Mutations in a nanobody designed against a Chloroflexota protein

The target was a pyridoxamine 5'-phosphate oxidase N-terminal domain-containing protein from Chloroflexota.

Target sequence: MKFQEIGNPTYIALETFRKSGEGVVTPVWVTAENGKLYVWTLANSGKAKRIRNNGRVRIAISDARGNPKSEWVEARARVLSDPAEDQKQRERLAKKYGWQFHLFNLMGRFSRNQADHVVLEITEA

Starting nanobody (numbered sequentially, not by an antibody scheme): QVQLQESGGGLVQAGGSLRLSCAASGSIDSSTVTGWYRQAPGKQRELLASILLSGRADYADSVKDRFTISRDNAKNTVYLQINSLKPEDTAVYYCNSARIVGDIVAETYWGQGTQVTVSS

Folding the sequences together gives this model.
């Protein structure tokens, strides 16, 4: 399966890797633009930390629980910390996910870790 | 699966109060969040408040001084107390049950809604 065949699905399973080489799979919301995929996550999340250390990722189309519905695709990810990229991704998520995004944001305001989010940019390996 | 039934809506004078109920059937766990929403004709559905199984509540700024969300775990029921009602509060009020998984909202269920009409 080729990277571009992922398209713009409702969810993807994102596999990121520990220093040991162990993979960690999580379901994520995703947006697609200009042949790239974007994921919004907390700056101090495990997936953001792992990607800063190792930009190799694998992705698959998935259900909301992260169960793959497609073959896995090798990809590269990098962390974007620019506030303009955060604002752009928030607008994409609001359009794509609507009330789900608003609920998530409301809950996050009462998390003790209200740290800024970052954007994971995912591209073909 | 979760089924939700709202009740407690009706016609009320401005300045009055109502208590809306959202009774859930099915399994609720610590990852579940229940939210109250409203939708007026011609407008988008608006999130008002949410509550966790633990009782931790969060409120939209527009309503936090007038609305209170609470829950009775023995009855598996979430309440929305709506006070000092204004004509602009007129809407269908919906409850929603959602499960939080990592960075996403998943496994969501809606009730049928209950009408609140506030007369001037």
């Amino acid at each position: 399966m080729k990277f571009q065949e992922i398209g713009n699905p409702t969810y993807i399973a994102l596999e990121t890797f520990r220093k040991s080489g162990e993979g960690v799979v999580t379901p994520v919301w995703v947006t697609a633009e200009n042949g790239k995929l974007y994921v919004w996550t907390l700056a101090n999340s495990g997936k953001a930390k792992r990607i800063r250390n190792n930009g190799r990722v694998r992705i698959a189309i998935s259900d909301a629980r992260g169960n793959p519905k497609s073959e896995w695709v090798e990809a590269r990810a990098r962390v974007l910390s620019d506030p303009a990229e955060d604002q752009k991704q928030r607008e994409r998520l609001a359009k794509k996910y609507g009330w789900q995004f608003h609920l998530f944001n409301l809950m996050g305001r009462f998390s003790r870790n209200q740290a800024d989010h970052v954007v994971l940019e995912i591209t073909e390996a | 699966q979760v089924q939700l039934q709202e009740s407690g809506g009706g016609l009320v004078q401005a300045g009055g109060s109502l208590r809306l109920s959202c009774a859930a059937s099915g399994s609720i766990d610590s990852s579940t969040v229940t939210g109250w929403y409203r939708q007026a004709p011609g407008k988008q559905r608006e999130l008002l408040a949410s509550i966790l199984l633990s009782g931790r509540a969060d409120y939209a700024d527009s309503v936090k001084d007038r609305f209170t969300i609470s829950r009775d775990n023995a009855k598996n029921t979430v309440y929305l107390q709506i006070n000092s009602l204004k004509p602009e509060d007129t809407a269908v009020y919906y409850c929603n049950s959602a499960r939080i998984v990592g960075d996403i909202v998943a496994e969501t269920y809606w009730g049928q809604g209950t009408q609140v009409t506030v007369s001037s």

Structures and outcomes alike were computed rather than measured, with each effect judged by comparing predicted interfaces.

1. The Y59T mutant was predicted to bind worse than the parent sequence, at this point the starting nanobody. Y59, in CDR2, had only grazed target L106, and threonine made no lasting contact. Elsewhere, nanobody L52 reached target M107 and F110, and nanobody D58 formed a salt bridge with target R109. However, nanobody L47 lost target L106, and nanobody V105 lost target W99. The tyrosine may have mattered more for positioning its neighbours than for its own contact.

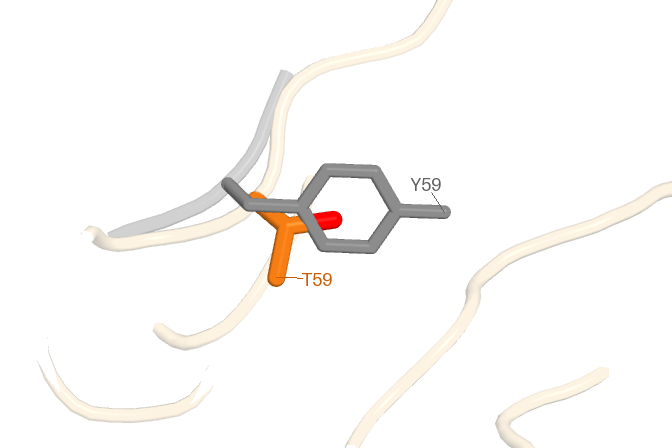
Y59T, with the old nanobody laid onto the new pose, the old side chain gray and the new one orange; target residues, blue in these close-ups, are too distant to be drawn. These views use one predicted model apiece and draw its polar contacts as dashes; the text goes by what most predictions agree on, which may be fewer bonds.

2. Y59G also scored below the parent sequence. Glycine, which has no side chain, gave up the faint contact with target L106. Nanobody I100 gained target F104, but nanobody L47 came away from target L103, and nanobody V105 again left target W99. Together with the threonine mutant, this suggested that a large side chain at position 59 helped support the binding face.

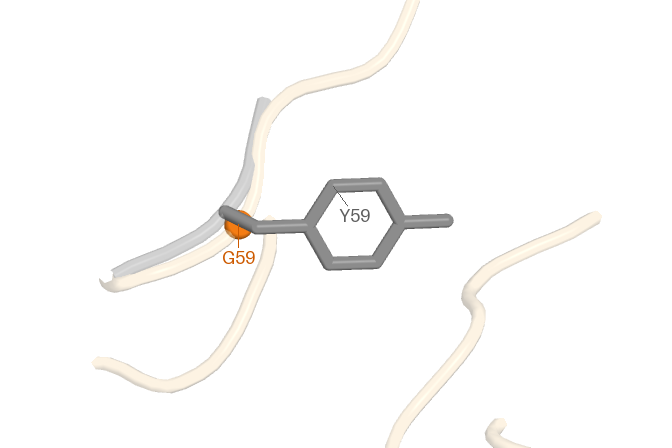
Y59G, with the old nanobody laid onto the new pose and no target residue near enough to be drawn.

3. I104E was expected to reduce affinity sharply. In the parent sequence, this CDR3 isoleucine nestled among target Y11, P27, V28, W29 and A64, a largely nonpolar patch built from strand and loop residues. The mutant could not be placed reliably on the target, so its contacts could not be interpreted. Shielding a carboxylate from water is costly, which probably made glutamate a poor match for this patch.

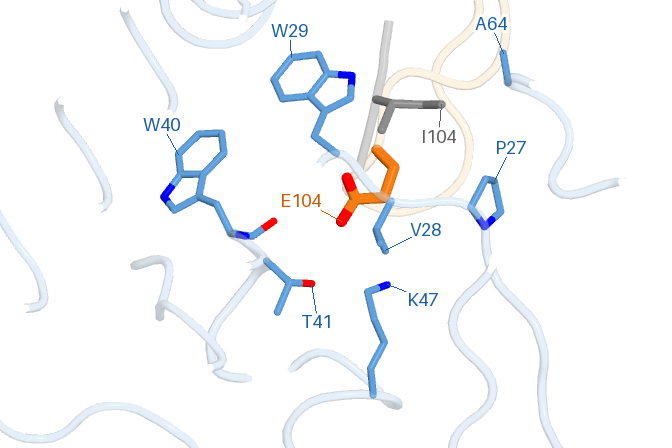
I104E, shown with target P27, V28, W29, W40, T41, K47 and A64.

4. With S50T + R56G, both in CDR2, the modelled interface was essentially unchanged in quality. S50 had lain at the fringe of target L103, L106 and M107, and threonine, with its extra methyl group, settled against L103. Glycine gave up the marginal contact between R56 and target M107. Nanobody V33 lost target L103, and nanobody V105 lost target W99. The two mutations may have been individually neutral or may have offset each other, and the parent sequence was retained.

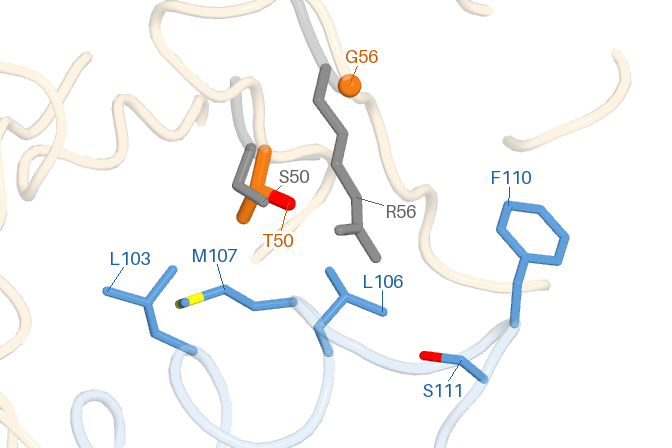
S50T + R56G, shown with target L103, L106, M107, F110 and S111.

5. The double mutant R56S + I100L was predicted to bind worse. Serine at position 56 exchanged a glancing contact with target M107 for equally faint ones with target F110 and S111. In CDR3, I100 had rested against M107, whereas leucine only brushed it. Nanobody A106 gained a contact with target A64. Leucine branches farther from the backbone than isoleucine and may have fitted less closely, although the loss could not be assigned to either mutation alone.

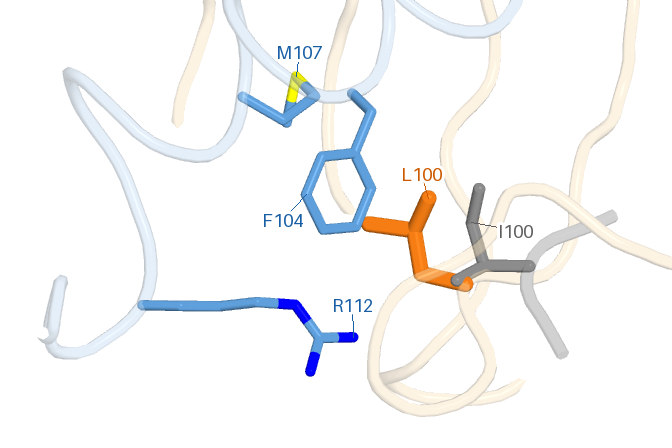
The I100L mutation of the double mutant, shown with target F104, M107 and R112.

6. The modelled interface improved with D58R. Aspartate at this CDR2 position had contacted only target L106, while arginine lay against both L106 and M107 on the target helix. Nanobody L52 also reached M107, and nanobody I100 reached target F104. Nanobody V105 gained a backbone hydrogen bond to target Y11 while losing target W99. Arginine's long aliphatic stem can cover nonpolar residues while its charged tip stays in water, which plausibly suited this surface. The mutant became the parent sequence.

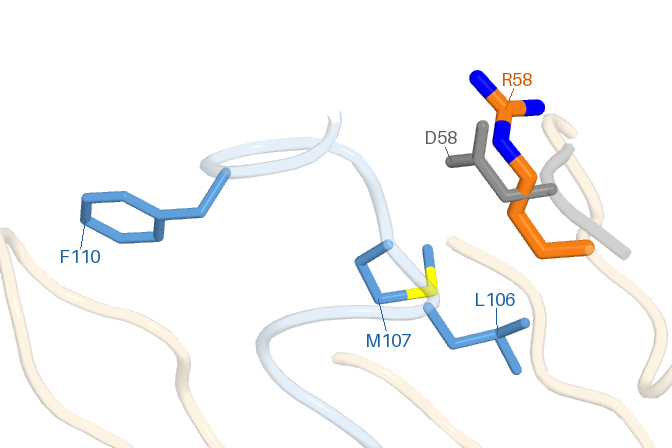
D58R, shown with target L106, M107 and F110.

7. N96V scored far below the new parent sequence. Both asparagine and valine, at the base of CDR3, contacted target W99, and the only other change was that nanobody R58 came close to the similarly charged target R109. These contacts did not explain so large a loss. The asparagine amide may have helped organize the base of the loop in a way that a branched, nonpolar side chain could not.

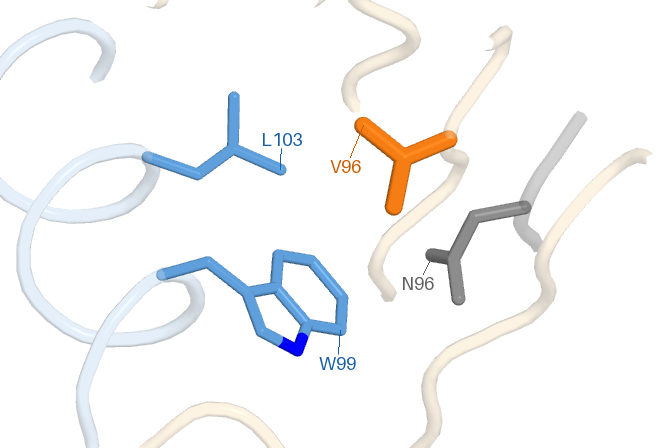
N96V, shown with target W99 and L103.

8. R58S was expected to reduce affinity. Serine kept the contact with target L106 but touched target F110 in place of M107. Like the original aspartate, it was a short side chain that did not reach the methionine, consistent with length contributing to arginine's advantage.

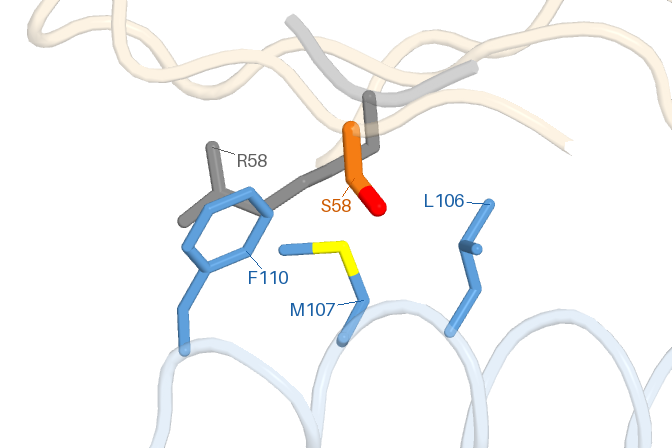
R58S, shown with target L106, M107 and F110.

9. The modelled interface deteriorated with I100W. Tryptophan contacted target F104 and M107, as isoleucine had, but the nanobody sat differently on the target. Its framework residue Y37 moved from target W99 to L103, and its L47 moved from target L103 to F110. Nanobody V101 gained target P27, while nanobody L52 lost target M107. The bulky indole ring seemed to have been accommodated only by disturbing the fit around it.

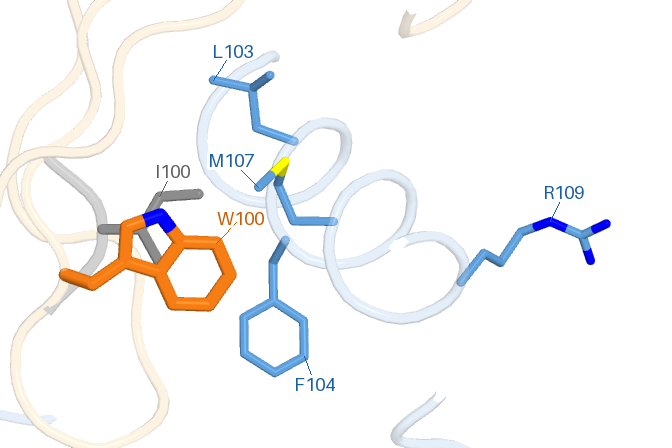
I100W, shown with target L103, F104, M107 and R109.

10. R58Y was predicted to bind worse than the parent sequence. Tyrosine touched the same target residues as arginine, L106 and M107, yet nanobody L52 and I100 both lost their hold on M107. Reaching the methionine from position 58 was therefore not sufficient. A flexible side chain may have shared this surface with its neighbours more easily than a rigid ring did.

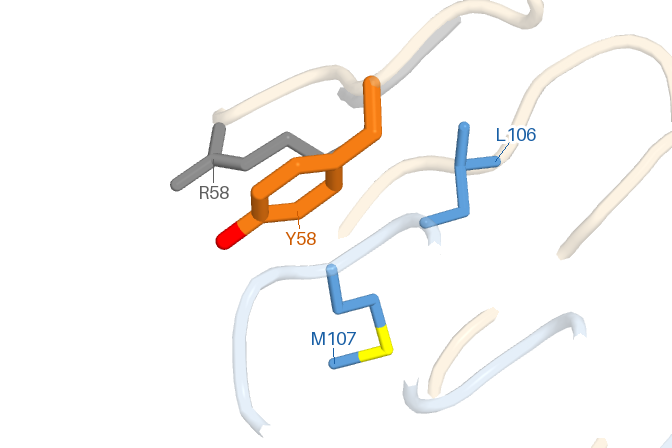
R58Y, shown with target L106 and M107.

11. A large drop in affinity was expected for T108L. Threonine, near the end of CDR3, had lain against target W99, together with nanobody Y37, N96 and W110. Leucine contacted target L103 instead, and nanobody L47 lost its own contact with that residue. The larger side chain probably did not fit the space beside the tryptophan, so added hydrophobicity brought no benefit.

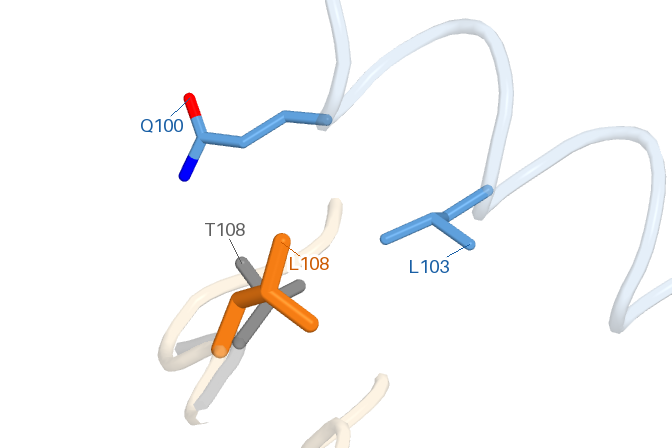
T108L, with the old nanobody laid onto the new pose, shown with target Q100 and L103.

12. The CDR3 mutant V105I + E107H scored below the parent sequence. Isoleucine kept valine's contacts with target W29, Q100 and F104 and added L103, but the backbone hydrogen bond to target Y11 disappeared. Histidine lay against target R65 and hydrogen-bonded to it, replacing the salt bridge made by glutamate. Either the lost backbone bond or the lost charge pairing could have been responsible, since neither mutation was tested alone.

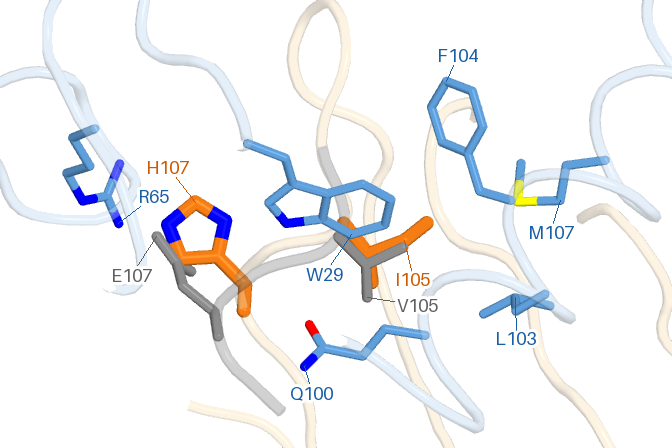
V105I + E107H, shown with target W29, R65, Q100, L103, F104 and M107.

13. I100D was predicted to bind far worse. Isoleucine had fitted against target F104 and M107, whereas the aspartate mutant yielded no dependable arrangement of the complex. A short, charged side chain offers little to a phenyl ring or a methionine and is costly to bury. As at nanobody position 104, an acid appeared to be a poor substitute for an isoleucine facing nonpolar residues.

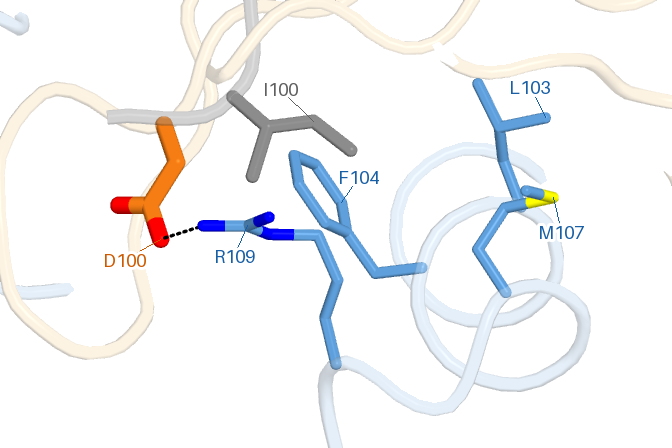
I100D, shown with target L103, F104, M107 and R109.

14. D103E was expected to enhance affinity. This CDR3 aspartate had rested against target T41, hydrogen-bonded to it and formed a salt bridge with target K47. Glutamate preserved all of these interactions and added a hydrogen bond to the backbone of target L42, in a strand. Its extra methylene group apparently let the carboxylate reach a new partner without abandoning the old ones. This mutant, which also carried D58R, became the parent sequence.

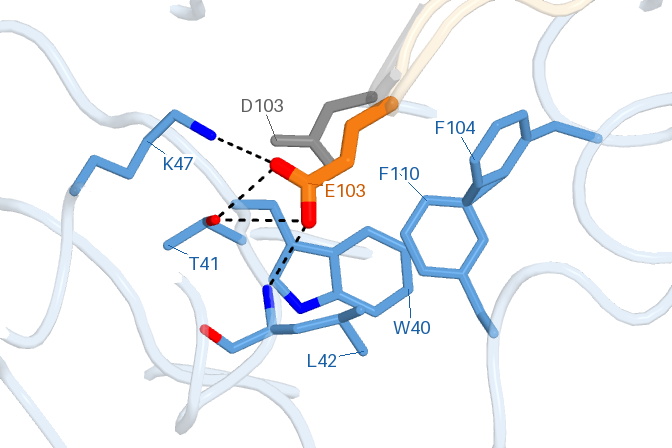
D103E, shown with target W40, T41, L42, K47, F104 and F110.

15. With R58N, the modelled interface deteriorated. Asparagine behaved like serine, touching target L106 and F110 but not M107. Nanobody L52 also lost M107, nanobody I100 lost target F104, and nanobody R99 came near the positive charge of target R65. Arginine had now outscored three shorter residues and an aromatic one, suggesting that this position favored length combined with flexibility, although its charge may also have contributed.

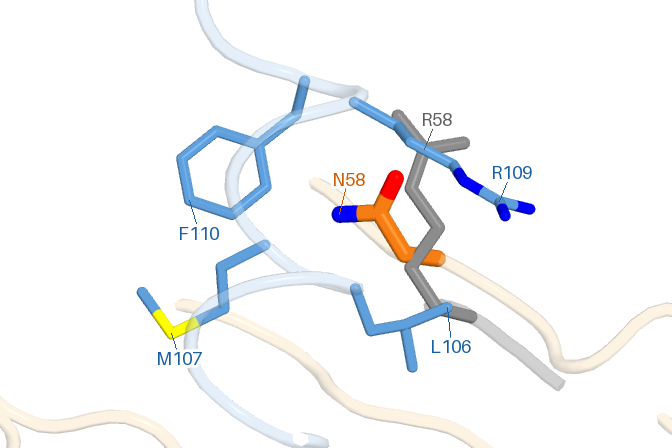
R58N, shown with target L106, M107, R109 and F110.

16. The I100P mutant scored far below the parent sequence. Isoleucine in that parent contacted target F104, M107 and R109, while proline retained only a glancing contact with R109. The effects spread along CDR3, where I104 lost target A64, and V105 lost both target Q100 and its backbone hydrogen bond to target Y11. Proline restricts the backbone and lacks an amide hydrogen, so it probably distorted the loop as well as removing a well-fitted side chain.

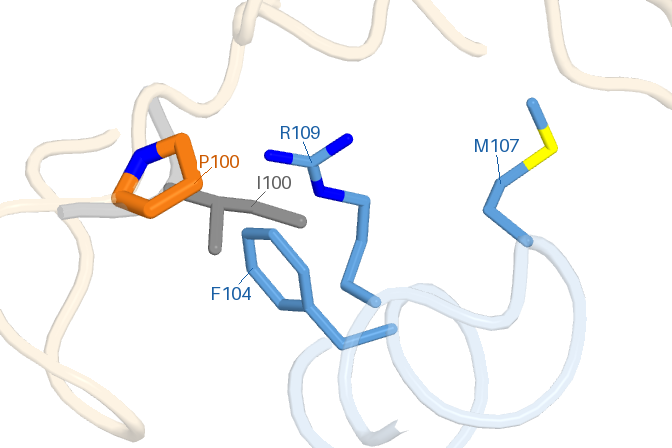
I100P, shown with target F104, M107 and R109.

17. L52F + V101R was predicted to bind better. In CDR2, phenylalanine kept leucine's contact with target M107, and aromatic rings often pair favorably with methionine sulfur. Nanobody S50 also closed on M107, and nanobody V33 on target L103. In CDR3, V101 had made no persistent contact, and the new arginine lay near target R65, as did nanobody R99, an arrangement that would ordinarily be repulsive. A closer fit along the helix was a plausible source of the gain, but neither mutation could be credited separately. Both were carried into the parent sequence.

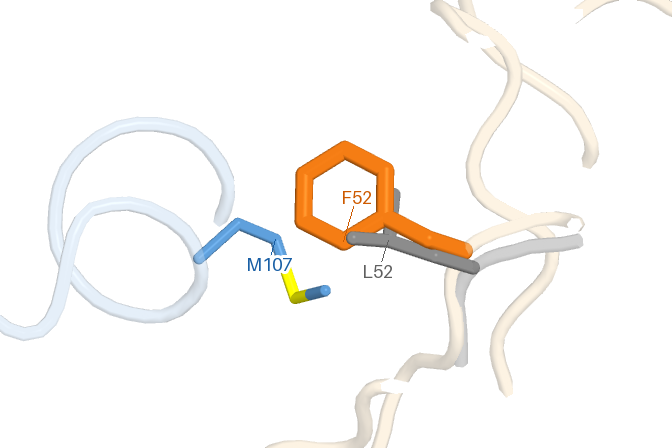
The L52F mutation of the double mutant, shown with target M107.

18. Y59W scored about level with the parent sequence. Tyrosine had only skimmed target L106, whereas the tryptophan residue made a backbone hydrogen bond to target R109, and nanobody D61 formed a salt bridge with the same arginine. These additions brought no clear advantage, and the mutation was not kept. The tolerance of tryptophan, unlike threonine or glycine in the starting nanobody, was consistent with a supporting role for a large aromatic residue here.

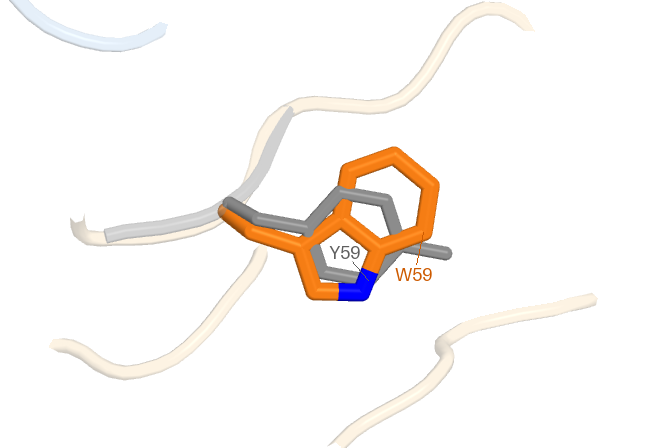
Y59W, with no target residue near enough to be drawn.

The best design carried L52F + D58R + V101R + D103E. It was predicted to bind far better than the starting nanobody, and its interface was modelled with confidence.

Final sequence: QVQLQESGGGLVQAGGSLRLSCAASGSIDSSTVTGWYRQAPGKQRELLASIFLSGRARYADSVKDRFTISRDNAKNTVYLQINSLKPEDTAVYYCNSARIRGEIVAETYWGQGTQVTVSS

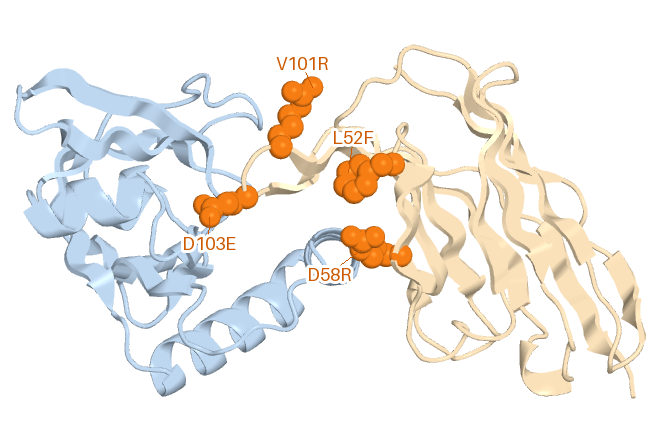
The whole final complex, with the target pale blue, the nanobody pale orange and the side chains that differ from the start shown as orange spheres.

Overall, the predictions favored a closely fitted, mostly nonpolar cover for the target helix bearing W99, L103, F104, L106 and M107. Nanobody V33, L47, S50, F52, R58 and I100 supplied much of it. Position 58 did best with a long, flexible arginine, position 100 with isoleucine, and position 59 with a large aromatic residue. Around target W99, the small polar nanobody residues N96 and T108 were strongly preferred to the hydrophobic replacements tested, and they sat alongside the nanobody's aromatic Y37 and W110.

In the rest of CDR3, the predictions favored nonpolar I104 on the target patch around P27, V28 and W29, and glutamate at position 103 to reach target T41, K47 and the L42 backbone. Nanobody V105 and E107, the latter paired with target R65, were preferred to their joint replacement. The changes to avoid were acids at nanobody positions 100 and 104, proline or tryptophan at 100, short or aromatic residues at 58, small residues at 59, valine at 96 and leucine at 108.